**Computed effects of sequential edits to a minibinder against a cyanobacterial lipocalin-like protein**

The target was a lipocalin-like domain-containing protein from Cyanobacteriota.

Target sequence: MSVTKLEKAEADHGFIGIWHIYEMSEWDEDYFNMETQAYIEIQADNSGDFQFGLVSGYIDGYIEQTGDKERLSFTWEGQDEMDEANGSGWLELNGDDDVEGLIGFHMGDRSTFQAKRAS

Starting minibinder, the first template: NLALILFYAYLRAVLRQTYRAISREFRRRERAYRRRARRARGNREERRRIRAEMRADRARKWAVKRAYRRAYQALFREEKYLQRQAQQQ

Structure prediction before any mutation:
Amino acid sequence: MSVTKLEKAEADHGFIGIWHIYEMSEWDEDYFNMETQAYIEIQADNSGDFQFGLVSGYIDGYIEQTGDKERLSFTWEGQDEMDEANGSGWLELNGDDDVEGLIGFHMGDRSTFQAKRAS
Amino acid sequence: NLALILFYAYLRAVLRQTYRAISREFRRRERAYRRRARRARGNREERRRIRAEMRADRARKWAVKRAYRRAYQALFREEKYLQRQAQQQ
């Protein structure tokens, strides 16, 4: 395998997969699950996507070290129903099957979240 | 019960259209702030004022979005509640 393929494989971390959101600080379940099961999906190249309630976006992420922990930090762009939207966030692992994080809008609302691995 | 379910769906549609119009107005105002900023090149005091006004306007937009989301969700919950009751009869 080439060096390029190995460099992509170096993104093989515990964040990869589909995560179902079960708690947010800004919104309750009636909102964040109203359209679909709220989720965040992370790919091997640290790209991904999410949806909660009427908010959806595409993720561009990177792994960074925060003290003794790793976090996947990201920016996103997408929509808040009929409004174009963008922002940032991060995830941190709580064991293999749980993450916590933050997702926020540029100059707007911010919410913590907790999610459990779906796959 | 069907008539009431359709009424709540109609109210959600009206609410959505109302918010869409408000959202377009906020976008027009944001574009106007950007034009003012371009014309204020070299005027530090005016540019500071523009930035403060844009931040305040963005906060107003977010307050409206929160109110819209709460109202929309409330109507959606009533519609779903009525649908569940109709299925149980």
């Amino acid at each position: 395998m080439s060096v390029t393929k190995l460099e992509k494989a170096e993104a093989d971390h515990g964040f990869i997969g589909i995560w179902h959101i079960y708690e947010m600080s800004e919104w309750d379940e009636d909102y964040f699950n109203m359209e679909t099961q709220a989720y965040i999906e992370i790919q091997a190249d640290n790209s991904g996507d999410f949806q909660f309630g009427l908010v959806s976006g595409y993720i561009d992420g990177y792994i960074e070290q925060t003290g003794d922990k790793e976090r996947l930090s990201f920016t996103w762009e997408g929509q808040d129903e009929m409004d174009e939207a963008n922002g940032s966030g991060w995830l941190e692992l709580n064991g293999d099957d749980d993450v916590e994080g933050l997702i926020g809008f540029h100059m707007g609302d911010r919410s913590t979240f907790q999610a459990k691995r779906a796959s | 019960n069907l008539a009431l379910i359709l009424f709540y769906a109609y109210l959600r549609a009206v609410l959505r259209q109302t918010y869409r119009a408000i959202s377009r107005e906020f976008r027009r105002r944001e574009r106007a702030y950007r034009r003012r900023a371009r014309r204020a090149r070299g005027n530090r005091e005016e540019r500071r004022r523009i930035r403060a006004e844009m931040r305040a306007d963005r906060a107003r937009k977010w307050a409206v979005k929160r109110a819209y989301r709460r109202a929309y969700q409330a109507l959606f919950r009533e519609e779903k509640y009525l649908q569940r009751q109709a299925q149980q009869q």

The structures described here, and every effect on binding, were computed by a model and not measured in an experiment.

1. R16Y/R58T/K65H / the target: strongly unfavorable, as predicted. In the template, R16 on binder helix 1 formed a salt bridge with target E81. On helix 2, R58 hydrogen-bonded to the backbone of target H106 and packed against M107, while K65 paired with the acids D80 and D83. The variant gave no reliable placement on the target, so its new contacts could not be read. All three edits removed or weakened a positive charge facing an acidic surface, which may be why the set failed, but the shares of the three could not be separated. The template was kept.

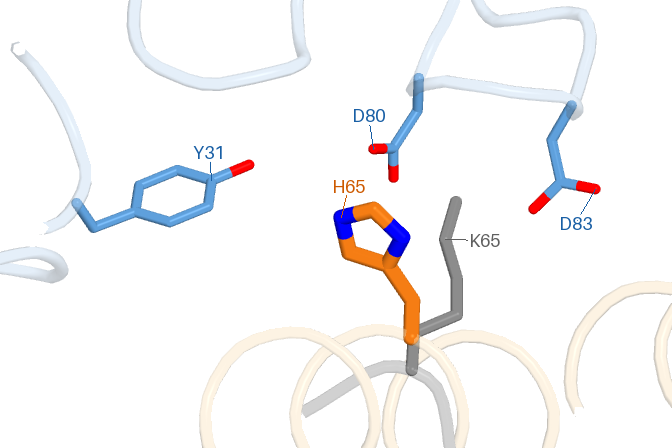
K65H on the variant laid onto the template's pose, with the old side chain gray, the new one orange and target residues Y31, D80 and D83 blue. Throughout, dashed lines are the polar contacts of just the one model drawn; a bond that most other predictions lack is treated as absent in the text.

2. The template was changed by R16E/Y72F. What followed for predicted binding was no net effect. The R16 salt bridge with target E81 was replaced by a glutamate close to that same acid, an unfavorable pairing of like charges. On helix 2, Y72 had packed on target M34; F72 kept that contact and added L54, in a neighboring loop. The added nonpolar contact may have offset the lost charge pairing, though the two edits were not tested apart. The template stayed as it was.

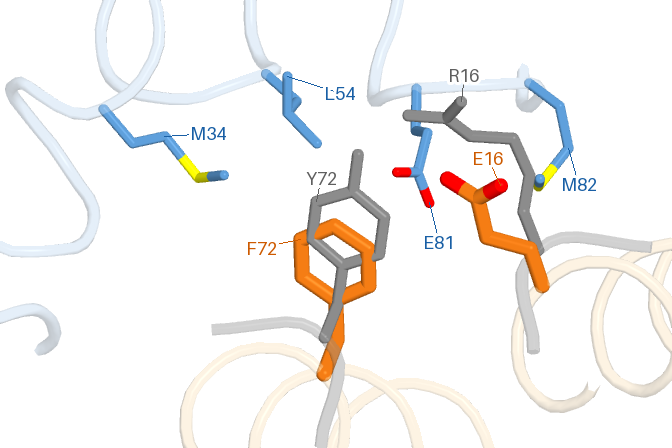
R16E and Y72F, shown with target residues M34, L54, E81 and M82.

3. The model suggested that R69E left affinity for the target far lower than before. R69, in the middle of binder helix 2, had packed on target W27 and Y31 and formed salt bridges with D80 and D109. With glutamate there, the binder could no longer be placed with confidence. This was a single edit, so the loss belonged to position 69. The likely reason is charge reversal: an acid would repel the two aspartates that the arginine had paired with. The edit was not carried forward.

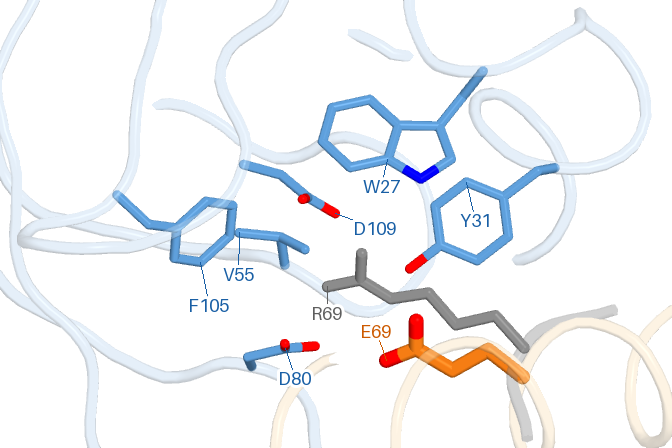
R69E on the variant laid onto the template's pose, with target residues W27, Y31, V55, D80, F105 and D109.

4. Model output for K65H/R69K: severely impaired binding to the target. Both positions lie on helix 2, and in the template both formed salt bridges with target D80, K65 also reaching D83 and R69 also reaching D109. No dependable pose was obtained. R69K preserved the positive charge, whereas histidine is mostly neutral near neutral pH, so weakened pairing at position 65 is a plausible cause. The pair did not show whether lysine alone would be accepted at position 69. The template was unchanged.

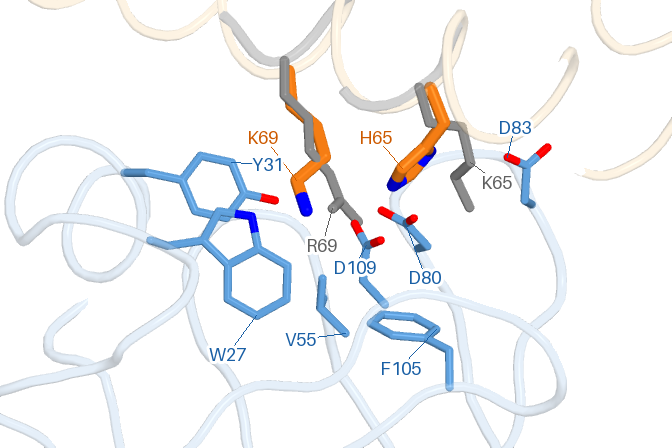
K65H and R69K on the variant laid onto the template's pose, with target residues W27, Y31, V55, D80, D83, F105 and D109.

5. In the S23A/K65H variant, predicted recognition of the target was much poorer. S23, on helix 1, had hydrogen-bonded to target D83, an acid that K65 on helix 2 also engaged through a salt bridge. Alanine has no side-chain group able to form a hydrogen bond, and histidine is a weaker partner for an acid than lysine. The two edits together therefore probably left D83 poorly satisfied, although the model's placement was too uncertain to confirm this. Neither edit was retained.

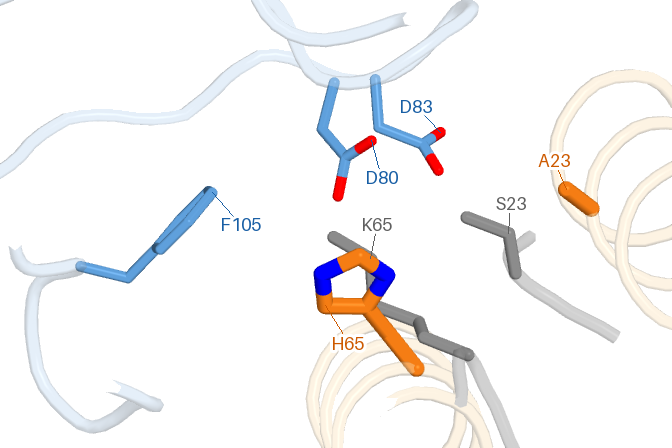
S23A and K65H, with target residues D80, D83 and F105.

6. R58Q/K65M / the target: strongly unfavorable in the model. The template's R58 had hydrogen-bonded to the backbone of target H106 and packed on M107; K65 had held D80 and D83 by charge. Glutamine is polar but uncharged, and methionine is nonpolar and cannot form a salt bridge. Losing the lysine's charge beside two acids is a reasonable explanation, but R58Q may have contributed, and the variant's pose was not trustworthy enough to tell. The template was again kept.

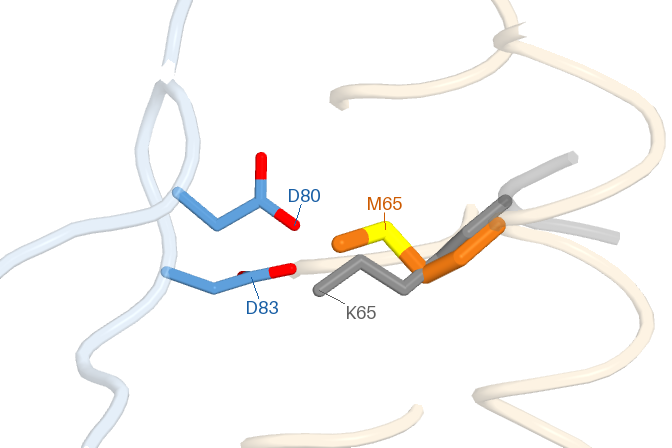
K65M, with target residues D80 and D83.

7. The template was changed by Y68R/Q73E. What followed for predicted binding was a large enhancement. On helix 2, Y68 had hydrogen-bonded to and packed on target E81; R68 formed a salt bridge with it instead. Q73 had packed on Y31, and E73 packed on D28, D30 and Y31. Elsewhere, binder Y72 gained a hydrogen bond to E81 and packing on Y31, and S23 gained packing on M82, while R16 lost its salt bridge with E81 and K65 its packing on D80. Opposite charges at position 68 offer a plausible reason. The contacts did not explain a benefit from E73, which sat close to the like-charged D28, and the edits were not separated. Both were carried into the new template.

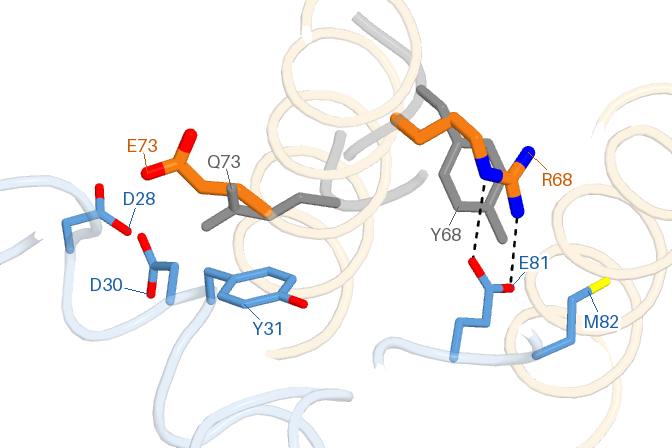
Y68R and Q73E, with target residues D28, D30, Y31, E81 and M82.

8. The model suggested that K65E left affinity for the target far lower than before. In the new template, K65 still formed salt bridges with target D80 and D83. Glutamate reversed the charge, and the model no longer found a convincing pose. As the only edit, K65E showed that an acid was not tolerated at this position, most likely because it would face two aspartates with the same charge. The template retained lysine.

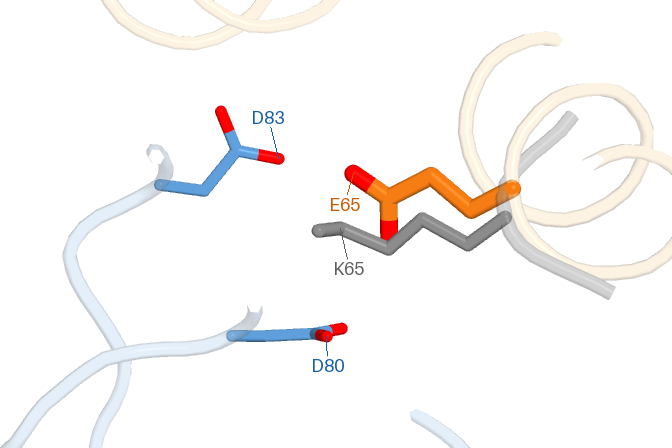
K65E on the variant laid onto the template's pose, with target residues D80 and D83.

9. Model output for E73D: severely impaired binding to the target. The template's E73 packed on target D28, D30 and Y31 despite its like charge near D28. Aspartate carries the same charge on a shorter side chain, yet confidence in the complex was lost. Since charge was conserved, the reduced reach of the side chain may have mattered, but the contacts alone did not account for so large a drop. Glutamate was kept at position 73.

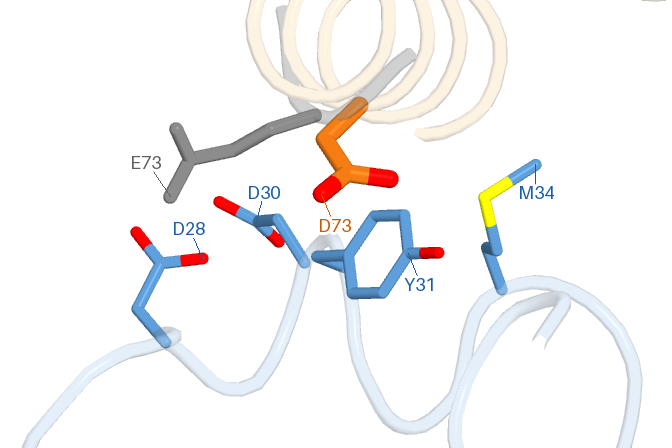
E73D on the variant laid onto the template's pose, with target residues D28, D30, Y31 and M34.

10. In the F76I variant, predicted recognition of the target was better. F76, toward the end of helix 2, had packed on target D30 and M34; I76 kept only D30. On helix 1, however, R12 came to pack on M34, and L15 on Y31 and M34. Y19 lost its contacts with M82 and D83, including a hydrogen bond to D83. The new nonpolar packing by L15 may have compensated for these losses, although the contact changes did not clearly explain a net gain. This was a single edit, and it was added to the template beside R68 and E73.

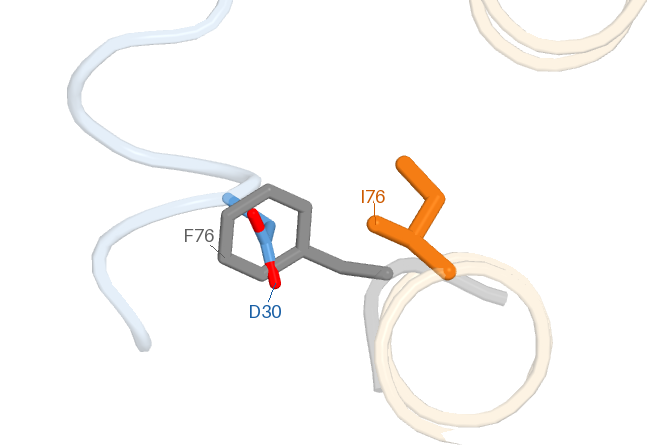
F76I, with the old binder laid onto the new pose and target residue D30 shown.

11. R69D / the target: strongly unfavorable by prediction. In the updated template, R69 packed on target W27 and Y31, formed salt bridges with E26 and D109, and hydrogen-bonded to the backbone of E26. Aspartate left the model without a credible pose. The probable cause is again reversed charge, since an acid would meet two target acids where an arginine had paired with them. The edit stood alone, so the loss was specific to position 69, and the arginine remained.

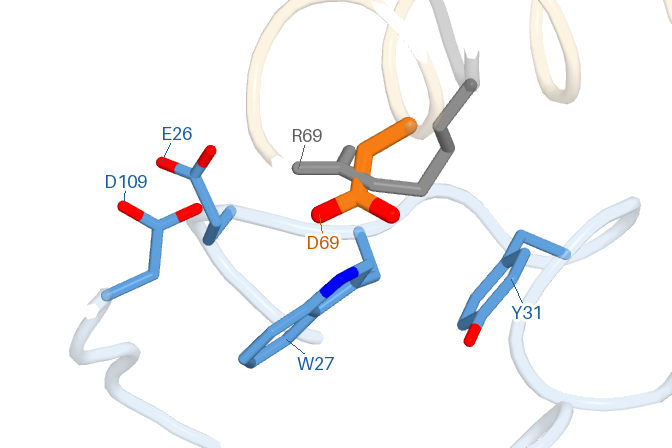
R69D on the variant laid onto the template's pose, with target residues E26, W27, Y31 and D109.

12. The template was changed by R69D/K80R. What followed for predicted binding was severe impairment. K80, near the binder's C-terminal end, had formed a salt bridge with target D30, and arginine would preserve the positive charge needed for it. R69D removed the salt bridges with E26 and D109, and by itself had already been enough for a loss of this size. The result therefore said little about K80R, and no settled pose was available to show what R80 did. Neither edit was adopted.

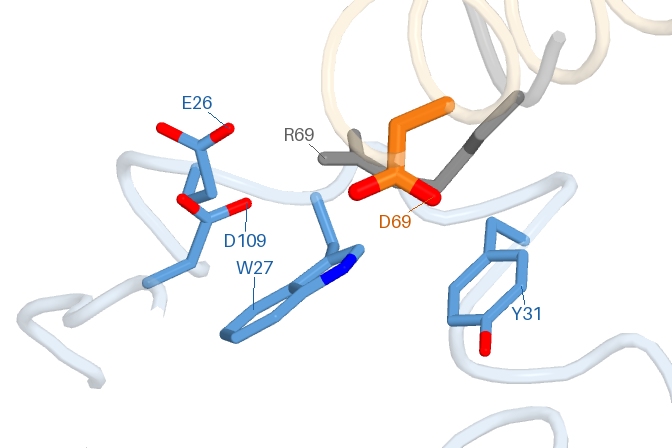
R69D, from the variant with K80R, laid onto the template's pose with target residues E26, W27, Y31 and D109.

13. The model suggested that R69D/I76H/K80R left affinity for the target far lower than before. The template's I76 packed on target D30, K80 paired with the same acid, and R69 engaged E26, W27, Y31 and D109. The variant's pose was again unreliable. The acid at position 69 could account for the failure unaided, so histidine at 76 and arginine at 80 were left unjudged. The template was not altered.

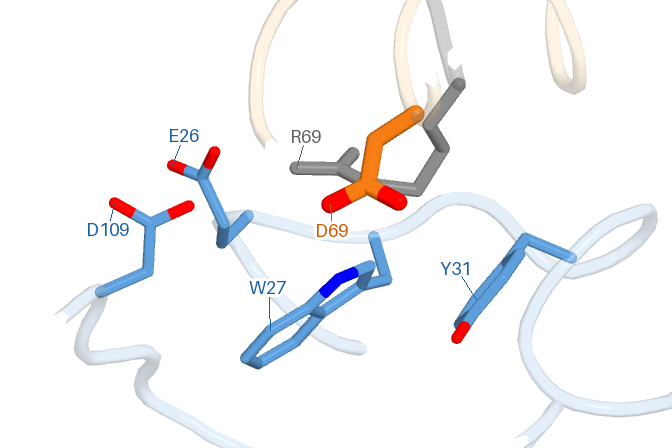
R69D, from the variant with I76H and K80R, laid onto the template's pose with target residues E26, W27, Y31 and D109.

14. Model output for K61H: essentially unaltered binding to the target. K61, on helix 2, had formed a salt bridge with target D83, and H61 hydrogen-bonded to the same residue. Nearby, W62 gained packing on D80 but lost its hydrogen bond to the backbone of M107; K65 gained a hydrogen bond to the backbone of D80; and R16 and R58 lost packing on E81 and M107. Keeping a polar partner for D83 probably helped to preserve the balance. The template kept K61.

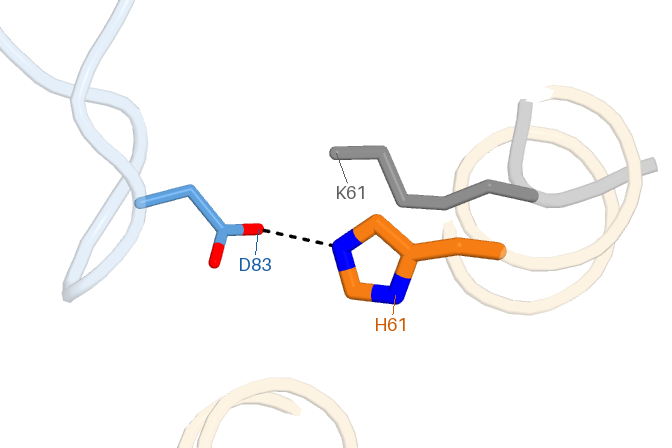
K61H, with target residue D83.

15. In the R20I/I76H variant, predicted recognition of the target was much poorer. R20, on helix 1, had packed on target E81 and M82 and formed a salt bridge with E81; I20 kept only M82. H76 packed on D30 and M34 and hydrogen-bonded to D30, through both its side chain and its backbone. R68 gained a salt bridge with E81, but R12 and L15 lost their packing on M34, and L15 its packing on Y31. Loss of the charge at position 20 may have contributed, but the contacts did not fully explain the size of the drop. Both edits were set aside.

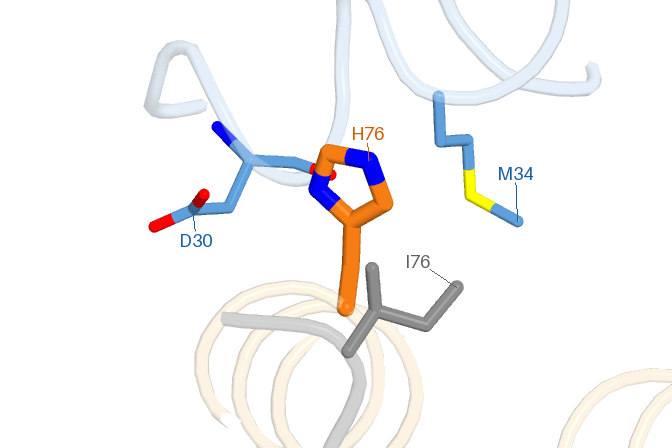
I76H, with the old binder laid onto the new pose and target residues D30 and M34 shown.

16. W62I/Y72V/I76E / the target: strongly unfavorable, according to the model. All three positions lie on helix 2. W62 had packed on target F105, G108 and D109 and hydrogen-bonded to the backbone of M107; Y72 had packed on D30, Y31 and M34 and hydrogen-bonded to the backbone of D30; I76 had packed on D30. The edits replaced two large aromatic side chains with smaller aliphatic ones and put an acid near D30. Lost aromatic contact is a likely contributor, but no edit could be singled out, and the predicted pose was unclear. The template was kept.

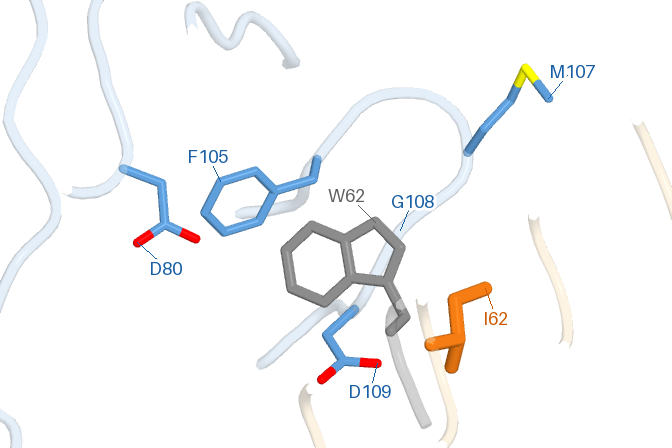
W62I on the variant laid onto the template's pose, with target residues D80, F105, M107, G108 and D109.

17. The template was changed by R38E/R58F/I76H. What followed for predicted binding was enhancement. R38, on helix 1, had no lasting contact with the target, and neither did E38. At position 58, phenylalanine packed on target M107, as arginine had. H76 kept D30 and added M34. On helix 1, R16 and Y19 gained packing on M82, and Y19 a hydrogen bond to D83, while R12 and L15 lost their contacts with Y31 and M34. A nonpolar aromatic ring suits M107, which may be part of the reason, but the three edits were not resolved. All of them entered the template.

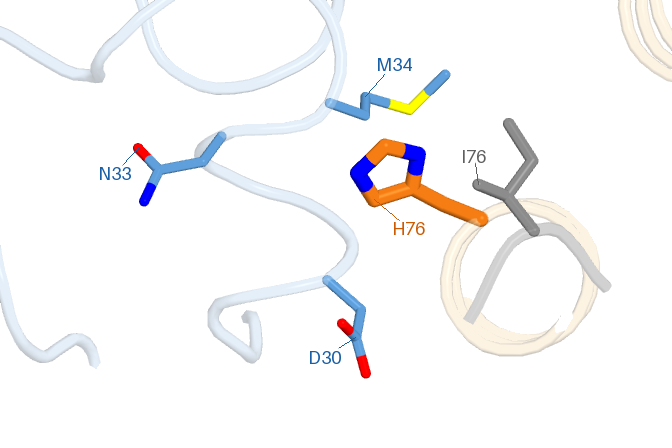
I76H, with the old binder laid onto the new pose and target residues D30, N33 and M34 shown.

18. The model suggested that F58V/K65E/E73Y left affinity for the target far lower than before. F58 had packed on target M107, K65 had paired with D80 and D83, and E73 had packed on D28 and Y31. No firm pose emerged. K65E had caused a loss of this size by itself in an earlier template, so renewed repulsion from the two aspartates is the simplest explanation. Valine at 58 and tyrosine at 73 could not be judged separately. None of the edits was retained.

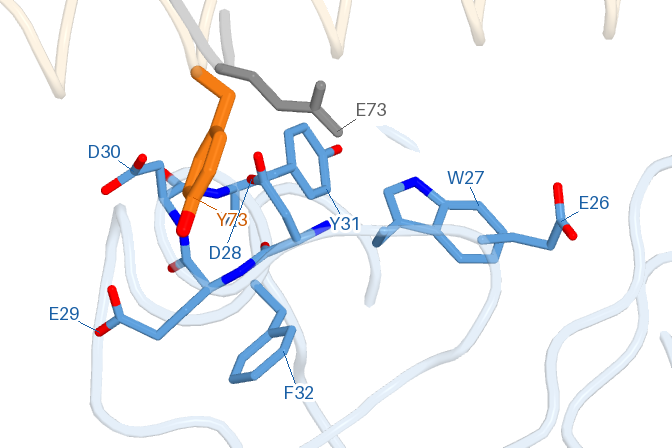
E73Y on the variant laid onto the template's pose, with target residues E26, W27, D28, E29, D30, Y31 and F32.

The best design overall was therefore the template from paragraph 17, which carried R38E, R58F, Y68R, Q73E and F76H relative to the start and was predicted to bind far better than it.

Final design: NLALILFYAYLRAVLRQTYRAISREFRRRERAYRRRAERARGNREERRRIRAEMRADFARKWAVKRARRRAYEALHREEKYLQRQAQQQ

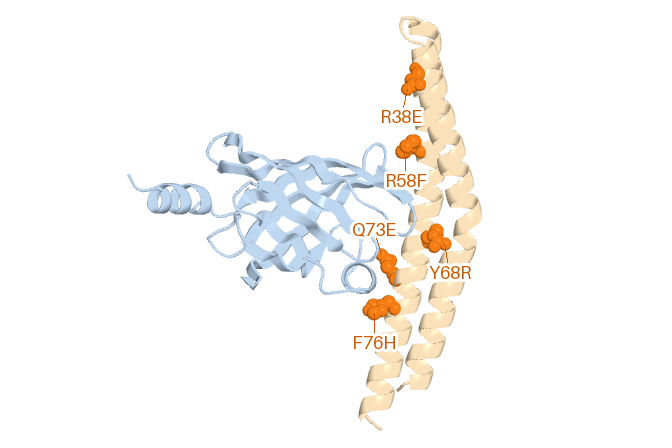
The whole final complex, with the target pale blue, the binder pale orange and the side chains that differ from the start shown as orange spheres.

Taken together, the predictions favor a binder whose second helix presents positive charge to the target's acids. K65 faced D80 and D83, and glutamate there was strongly unfavorable by itself; histidine and methionine appeared only in failed combinations. R69 combined packing on W27 and Y31 with a salt bridge to D109, and either acid alone was strongly unfavorable. Lysine at 69 remains unresolved. Arginine at 68 suited E81 and arrived with a large predicted gain, though together with Q73E. In the final model R66, R77 and K80 also paired with target acids, but R66 and R77 were never varied, and K80R was tried only beside R69D.

Around these charges, the predictions favor aromatic or nonpolar contact. W62 packed on F105, G108 and D109, and Y72 on Y31, M34 and L54; their smaller replacements failed only as part of one set. Phenylalanine at 72 was tolerated alongside R16E. At position 58, phenylalanine against M107 belonged to an improved set, whereas threonine, glutamine and valine occurred only in failed ones. Position 76 was more permissive: isoleucine improved on phenylalanine, and histidine was accepted in the best design but also appeared in failed sets.

On helix 1, Y19 and S23 offered hydrogen bonds to D83, and S23A failed only together with K65H. Histidine was tolerated at position 61, where it still reached D83.

The main thing to avoid is an acid at position 65 or 69. That caution does not extend to every position: glutamate at 73 was kept despite the nearby D28, and shortening it to aspartate was strongly unfavorable, for reasons the contacts leave open.